Changing a nanobody against a bacterial DUF559 protein

The target is a bacterial DUF559 domain-containing protein, or possibly one domain of it.

Target sequence: MAALYSFAFVEENMQQYNKNLKSNARRLRRDMTLQECRLWYDFLKKLPIPVYRQRMLGNYIVDFYIASKKLVIEIDGAQHQMAENRLADAERDKVLHDRGMTIKRYSNQDINRNFIAVCEDLLKTLGVTVDQMKK

Starting nanobody: QVQLQESGGGLVQAGGSLRLSCAASGTDSDVIATGWYRQAPGKQREWVAGIWLSGSTDYADFVKGRFTISRDNAKNTVFLQMNSLKPEDTAVYYCNRLDLANLADDGPWGKGTQVTVSS

Here is the predicted structure of the unmutated complex.
Amino acid sequence: MAALYSFAFVEENMQQYNKNLKSNARRLRRDMTLQECRLWYDFLKKLPIPVYRQRMLGNYIVDFYIASKKLVIEIDGAQHQMAENRLADAERDKVLHDRGMTIKRYSNQDINRNFIAVCEDLLKTLGVTVDQMKK
Amino acid sequence: QVQLQESGGGLVQAGGSLRLSCAASGTDSDVIATGWYRQAPGKQREWVAGIWLSGSTDYADFVKGRFTISRDNAKNTVFLQMNSLKPEDTAVYYCNRLDLANLADDGPWGKGTQVTVSS
Repeated sequence: MAALYSFAFVEENMQQYNKNLKSNARRLRRDMTLQECRLWYDFLKKLPIPVYRQRMLGNYIVDFYIASKKLVIEIDGAQHQMAENRLADAERDKVLHDRGMTIKRYSNQDINRNFIAVCEDLLKTLGVTVDQMKK
Repeated sequence: QVQLQESGGGLVQAGGSLRLSCAASGTDSDVIATGWYRQAPGKQREWVAGIWLSGSTDYADFVKGRFTISRDNAKNTVFLQMNSLKPEDTAVYYCNRLDLANLADDGPWGKGTQVTVSS
């Protein structure tokens, strides 16, 4: 009887701890950049398939995720060009690839200067044809 | 808002050719793709061909090898060259654009241009 109380108490505390970790993860999520906002509001939000923002996949938070296609979409700022950030990105990409994800990565410049080309590339990656977008 | 006008239709004998034009005017929007569609009497509108901003093209199976879509960016015009026309190609032909303002919308359709292929 005392051991069962101890396990039940520990299990309840572990569930509360897990909720605290999820709350902390949400606080660690950042506001979207201007480029992420543009991609979300001007394109991804309008798609006829669910797109998730700042989705947690395992231990990583990705900018956008399309579950039906296992597609991760990332917009990289200038700091991802540094060698240490590229090594961390490569390890993260390997983990996501091992889980069956496809990763599409765009620079801020791609969004700022080539936005429609980004939209076209994403539509083709999703397998959407021109006929499926207009009826 | 961009306004589209179809032209170039007409009456042609089977085996003949026509070239349709889709001219855009009005307020520009960010165009992703332009498509040609057709509707025969009593049938639903069906997609025929499309051209992406990149210049990449796609065709419906029933027109493959006979129709060619192209674009003249200087004139803001998309063309459909229709060769080896068959009576089954008789329809009103429409163009429409996929842009950021109408990704999942029906969007407005123009009056179209009639293509009639006699046997």

The site spans the target's helical residues Asp42, Phe43 and Lys46, nearby Pro48, a helical stretch from Phe115 to Lys124, and the chain's end from Val128 to Lys135. Numbering runs sequentially along each chain, without an antibody scheme.

All structures and outcomes here come from computation, and none from experiment. Each variant is made from the best design so far, the incumbent, and compared with it. Changes are always in the binder.

1. Problem: The binder's Ala104, in CDR3, only grazes target Lys46. True or false: A104G strengthens predicted binding. Solution: False; it is essentially unchanged, and the starting design stays. Gly104 brushes target Met133 instead. The lost methyl group apparently contributes little.

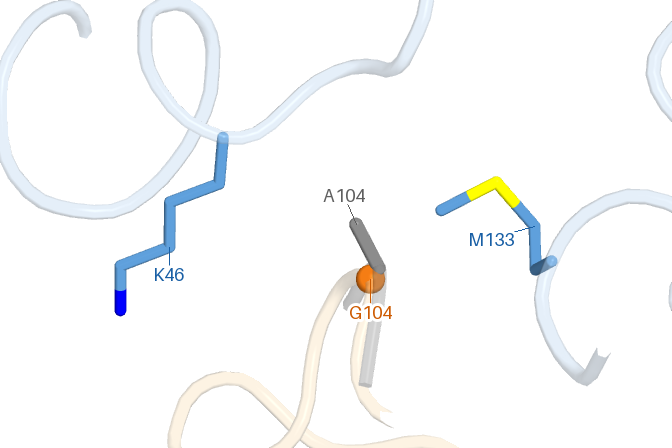
A104G near target Lys46 and Met133, with the old side chain gray, the new one orange and target residues blue. These views use one predicted model apiece and draw its polar contacts as dashes; the text counts only contacts that most of the models share.

2. Problem: The binder's Trp52, in CDR2, rests against target Glu120, Leu123, Lys124 and Val130. Suppose W52R is introduced: what happens to binding? Solution: Predicted binding decreases sharply, and the variant has no reliable pose. A flexible, charged arginine probably cannot replace a broad ring covering leucine, valine and the carbon stems of the charged residues.

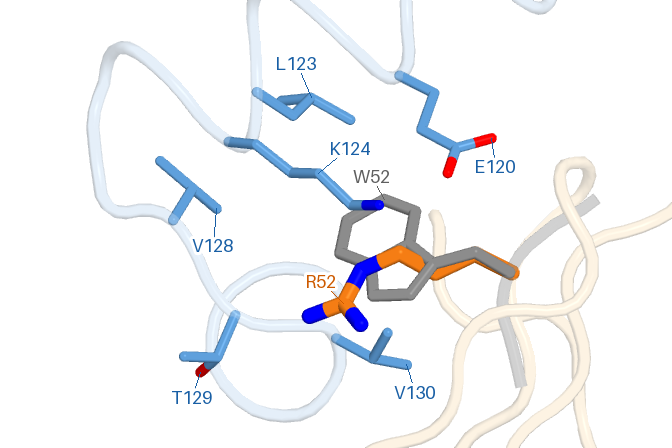
W52R overlaid on the incumbent's pose, with target Glu120, Leu123, Lys124 and Val130.

3. Problem: In CDR3, the binder's Arg97 and Gly107 skim target Lys134, while Leu103 lies against target Phe43, Lys46 and Met133. True or false: the R97Y, L103M, G107E variant would outperform the incumbent. Solution: False, it is predicted to underperform, and its placement is uncertain. Leu103 has the most contact to lose, but no single change can be blamed.

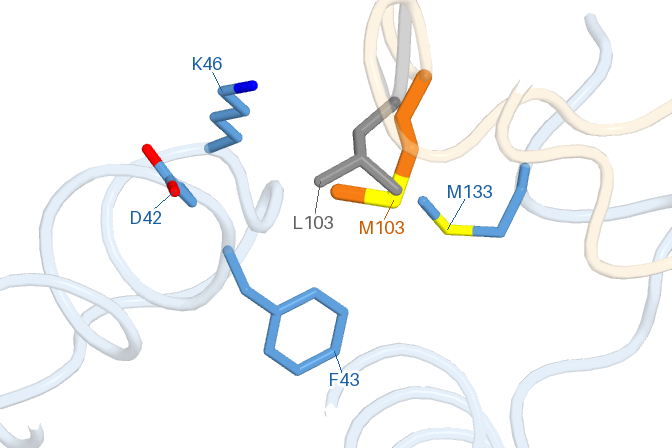
L103M with target Asp42, Phe43, Lys46 and Met133.

4. Problem: In CDR1, the binder's Asp30 contacts target Ile116, and Ile32 contacts target Glu120 and Leu123. Its CDR2 Ser54 hydrogen-bonds to Glu120 through both backbone and side chain. Do D30T, I32L and S54P together weaken or strengthen the grip? Solution: They greatly weaken the modelled grip, leaving no trustworthy pose. Proline lacks serine's backbone NH and hydroxyl, a plausible cause, though the CDR1 changes may also matter.

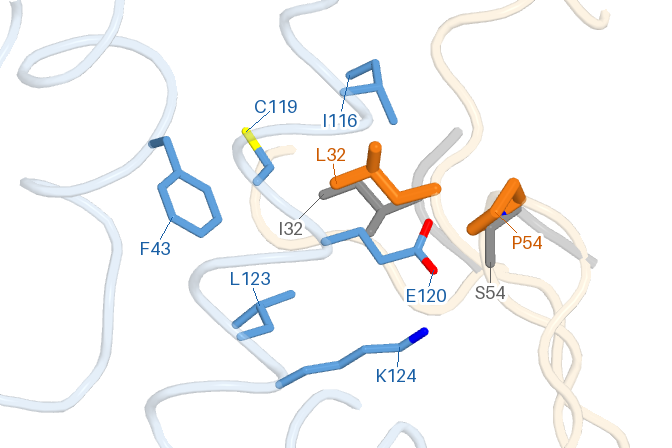
I32L and S54P overlaid on the incumbent's pose, with target Ile116, Glu120 and Leu123.

5. Problem: The binder's Trp52 covers target Glu120, Leu123, Lys124 and Val130. Tighter or looser binding after W52V? Solution: Much looser, by prediction, with no dependable pose. Valine is nonpolar but small. Taken with the arginine result, this suggests that the position needs tryptophan's breadth as well as a greasy surface.

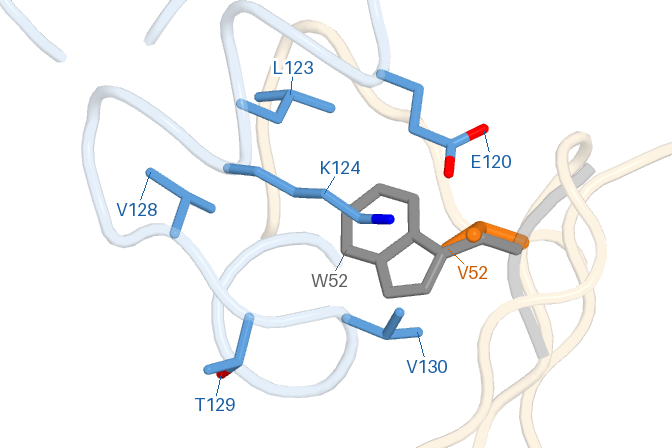
W52V overlaid on the incumbent's pose, with target Glu120, Leu123, Lys124 and Val130.

6. Problem: The binder's Ser54 hydrogen-bonds to target Glu120, its CDR3 Asn102 grazes target Lys134, and its Leu103 meets target Phe43, Lys46 and Met133. True or false: S54G, N102D and L103P together strengthen predicted binding. Solution: False; it gets far weaker, and the variant cannot be placed with confidence. Glycine removes a hydrogen-bonding hydroxyl, and proline may distort CDR3, but their effects cannot be separated.

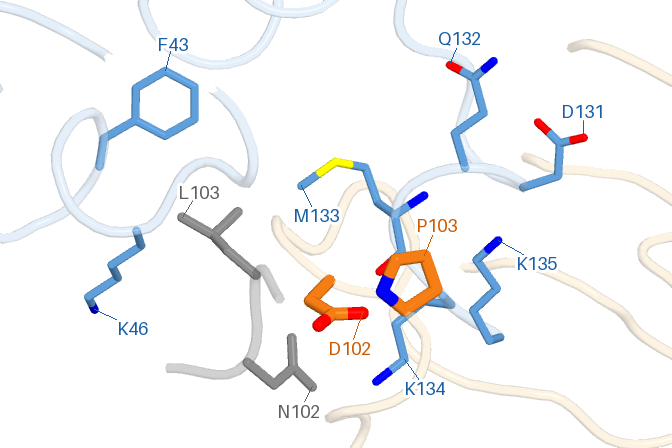
L103P and N102D overlaid on the incumbent's pose, with target Phe43, Lys46, Met133 and Lys134.

7. Problem: The binder's Leu53, in CDR2, leans on target Ile116. What happens to binding with L53N? Solution: Predicted binding increases, and this variant becomes the incumbent. Asn53 still leans on Ile116, so the contacts do not explain the gain. A smaller, polar side chain may simply sit more comfortably near the target's charged Glu120.

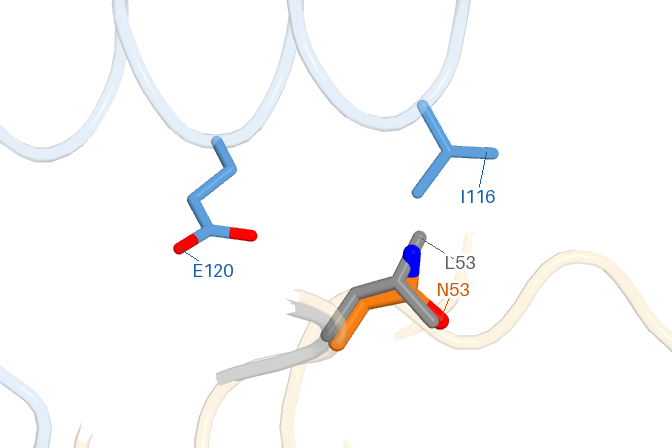
L53N with target Ile116 and Glu120.

8. Problem: The binder's Gly107 makes only glancing contact with target Lys134. True or false: the G107A variant would outperform the incumbent. Solution: False, the two are predicted to tie, so the incumbent stays. Ala107 remains just as peripheral, and the binder's Trp52 adds contact with target Thr129 without evident benefit. There seems to be room for a methyl group here.

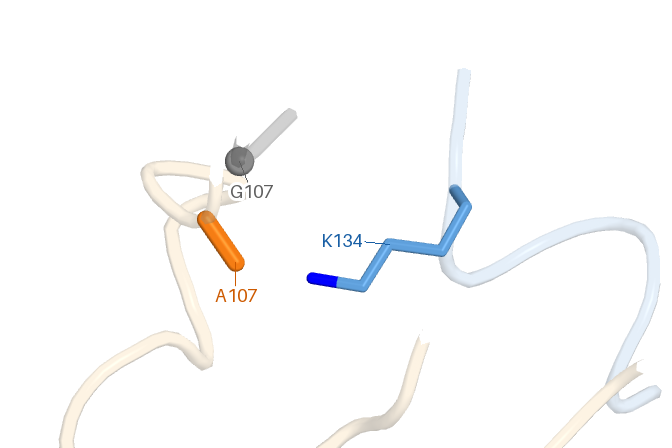
G107A beside target Lys134.

9. Problem: The binder's Asp58, in CDR2, hardly reaches target Val130. Does D58Y weaken or strengthen the grip? Solution: It weakens the predicted grip severely, and no convincing pose emerges. So light a contact does not explain the loss. The ring may crowd the interface, or the negative charge may be useful near target Lys124.

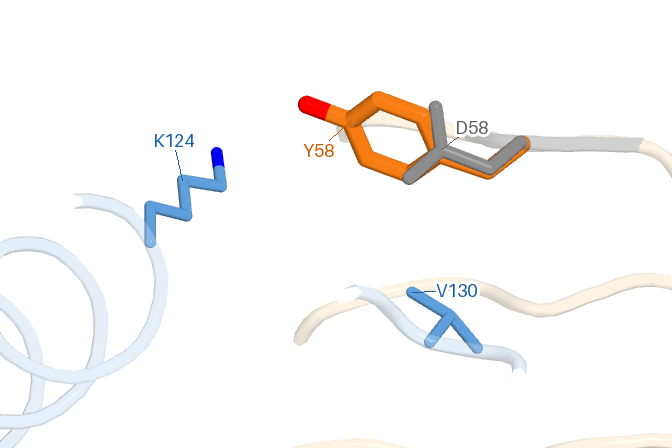
D58Y overlaid on the incumbent's pose, with target Lys124 and Val130.

10. Problem: In the incumbent, the binder's Leu103 sits against target Phe43 and Lys46. Tighter or looser binding after L103N? Solution: Looser, as modelled. Asn103 loses Phe43 and only brushes Lys46. A polar amide is probably a poor partner for an aromatic ring and the carbon stem of a lysine.

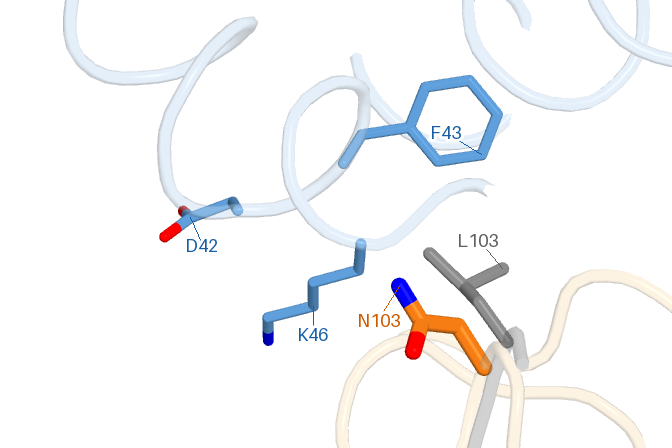
L103N with target Asp42, Phe43 and Lys46.

11. Problem: Take the same binder Leu103, against target Phe43 and Lys46. True or false: L103Q strengthens predicted binding. Solution: False; it gets weaker. The longer Gln103 keeps contact with both residues, so reach alone is not enough. This patch appears to prefer leucine's branched, nonpolar end to either amide.

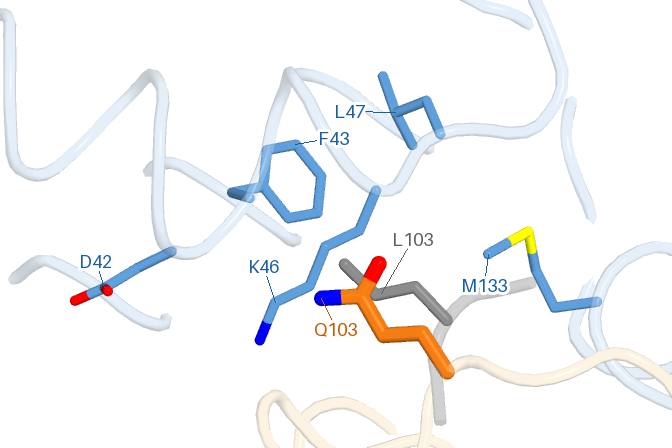
L103Q with target Phe43, Lys46 and Met133.

12. Problem: The binder's Asp106, in CDR3, lightly touches target Lys134 and Lys135. If D106Q is introduced, what happens to binding? Solution: Predicted binding stays put, and the change is not kept. Gln106 settles against Lys134 and hydrogen-bonds to its backbone. That gain may be offset by losing a negative charge near the lysines.

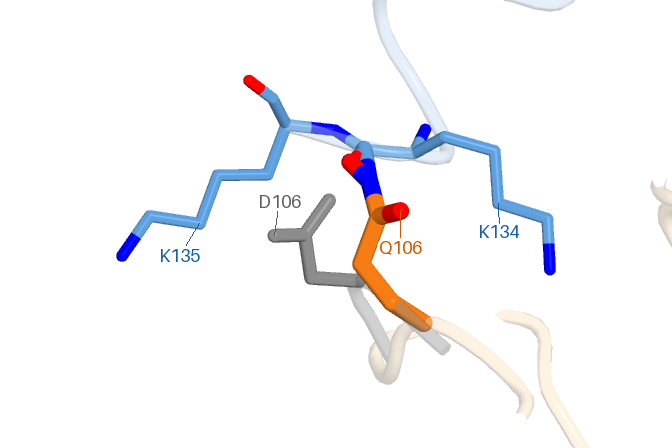
D106Q with target Lys134 and Lys135.

13. Problem: The binder's Trp52 covers target Glu120, Leu123, Lys124 and Val130. In CDR3, its Asn96 contacts target Lys134, while Leu100 rests on target Phe115 and Ile116 and makes a backbone hydrogen bond to Lys46. True or false: the W52M, N96R, L100P variant would outperform the incumbent. Solution: False, it is predicted to fall far short, with no credible pose. Losing the tryptophan could suffice, given its other replacements, but arginine near a lysine and proline in the loop may also hurt.

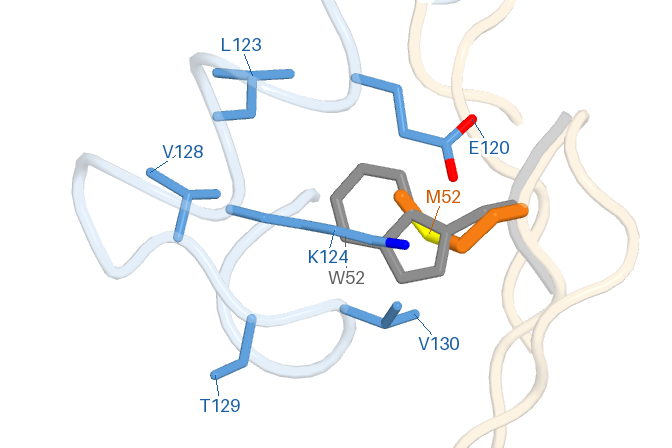
W52M overlaid on the incumbent's pose, with target Glu120, Leu123, Lys124 and Val130.

14. Problem: The binder's CDR1 Ala33 grazes target Met133. In CDR2, its Asn53 contacts target Ile116 and its Ser56 skims target Glu120 and Lys124. Do A33M, N53R and S56Y together weaken or strengthen the grip? Solution: They weaken the computed grip drastically, and the pose becomes uncertain. Each change adds bulk, so crowding is plausible, though its source is unresolved.

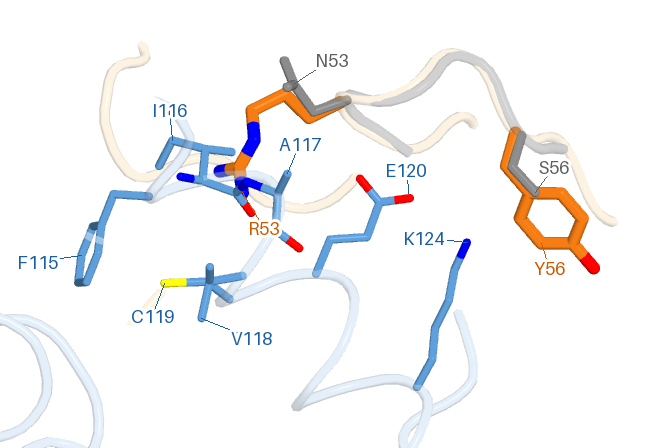
N53R and S56Y overlaid on the incumbent's pose, with target Ile116, Glu120 and Lys124.

15. Problem: The binder's Leu100 lies on target Phe115 and Ile116, its backbone hydrogen-bonded to target Lys46. Tighter or looser binding after L100Y? Solution: Far looser, by prediction. Tyr100 keeps these interactions and also reaches target Asp42, but the binder's Ile32 loses contact with Ile116. The larger ring may disturb the neighboring fit, so an added contact need not help.

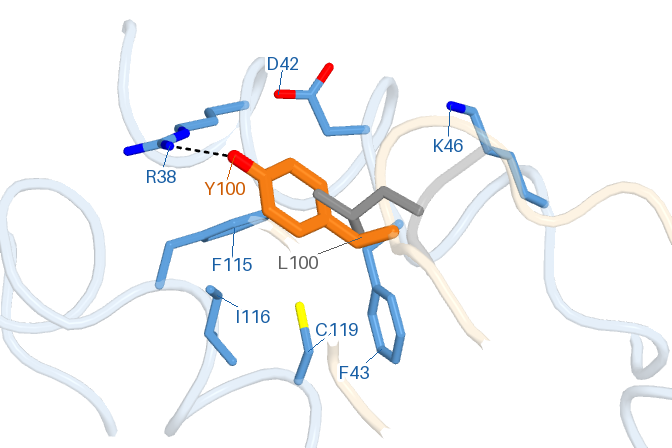
L100Y with target Asp42, Lys46, Phe115 and Ile116.

16. Problem: The binder's Ile32 nestles against target Ile116, Cys119 and Glu120. In CDR3, its Asp105 grazes target Lys134, and its Asp106 grazes Lys134 and Lys135. True or false: I32F, D105T and D106S together strengthen predicted binding. Solution: False; it gets much weaker. Phe32 keeps Ile116 and Cys119, gains target Phe43 and Leu123, and loses Glu120. Thr105 brushes target Met133 and Lys134, and Ser106 only Lys134. An oversized ring, the loss of negative charge near the lysines, or both could be responsible.

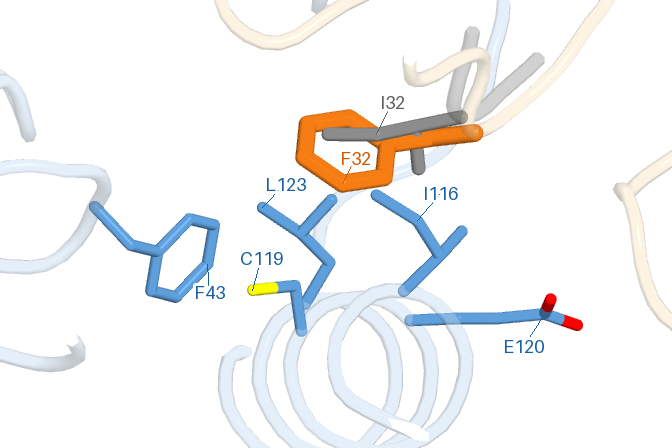
I32F with target Phe43, Ile116, Cys119, Glu120 and Leu123.

17. Problem: In CDR1, the binder's Asp28 has no lasting target contact and Thr34 just reaches target Val130. Its Gly107 skims target Lys134. What happens to binding with D28I, T34M and G107A? Solution: Predicted binding increases, and this variant becomes the incumbent. Ile28 and Ala107 make no persistent target contact, and Met34 still only brushes Val130. Elsewhere, the binder's Asn53 gains a backbone hydrogen bond to target Glu120, so the benefit may be indirect, through loop shape. G107A alone is neutral, which points toward the CDR1 changes or the combination without singling one out.

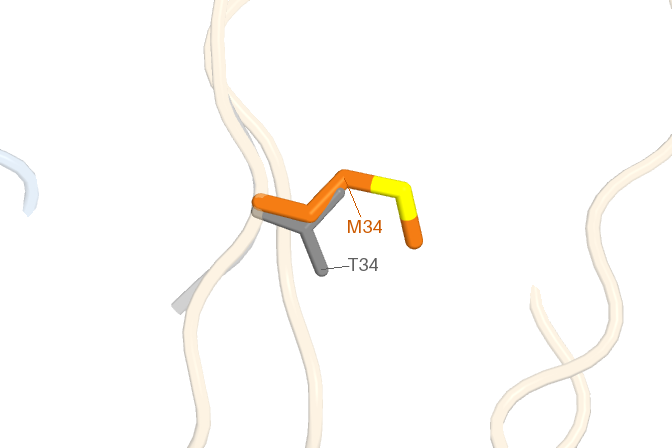
T34M, with no target residue close enough to be drawn.

The best design overall carries D28I, T34M, L53N and G107A. It is predicted to bind far better than the start, and its interface is modelled with confidence.

Final nanobody: QVQLQESGGGLVQAGGSLRLSCAASGTISDVIAMGWYRQAPGKQREWVAGIWNSGSTDYADFVKGRFTISRDNAKNTVFLQMNSLKPEDTAVYYCNRLDLANLADDAPWGKGTQVTVSS

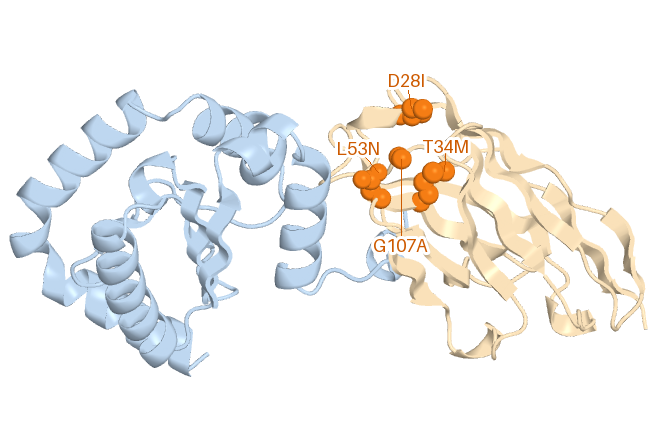
The final complex, with the target pale blue, the binder pale orange and side chains that differ from the start as orange spheres.

So what does this target want from a binder? The predictions favor a broad aromatic ring at binder position 52, where tryptophan covers target Glu120, Leu123, Lys124, Thr129 and Val130. Beside it they favor asparagine over leucine at 53. The binder's Asn53 and Ser54 both hydrogen-bond to Glu120, although the serine is only ever changed in combination.

They also favor medium-sized, branched, nonpolar side chains: binder Leu100 on target Phe115 and Ile116, and binder Leu103 on target Phe43 and Lys46. The binder's Ile32, against target Ile116, Cys119, Glu120 and Leu123, fits the same pattern on less direct evidence. The target's tail is held by the binder's framework residues Tyr37, Trp47 and Trp109, along with Ala33, Leu98 and Asp106. Small changes at binder positions 104, 106 and 107 make little predicted difference on their own.

The predictions argue against arginine or valine at binder position 52, amides at 103, and tyrosine at 58 or 100. Combinations that put proline into the contacting loops also fare badly. The modelled gains come from keeping the central nonpolar contacts and adjusting the residues around them.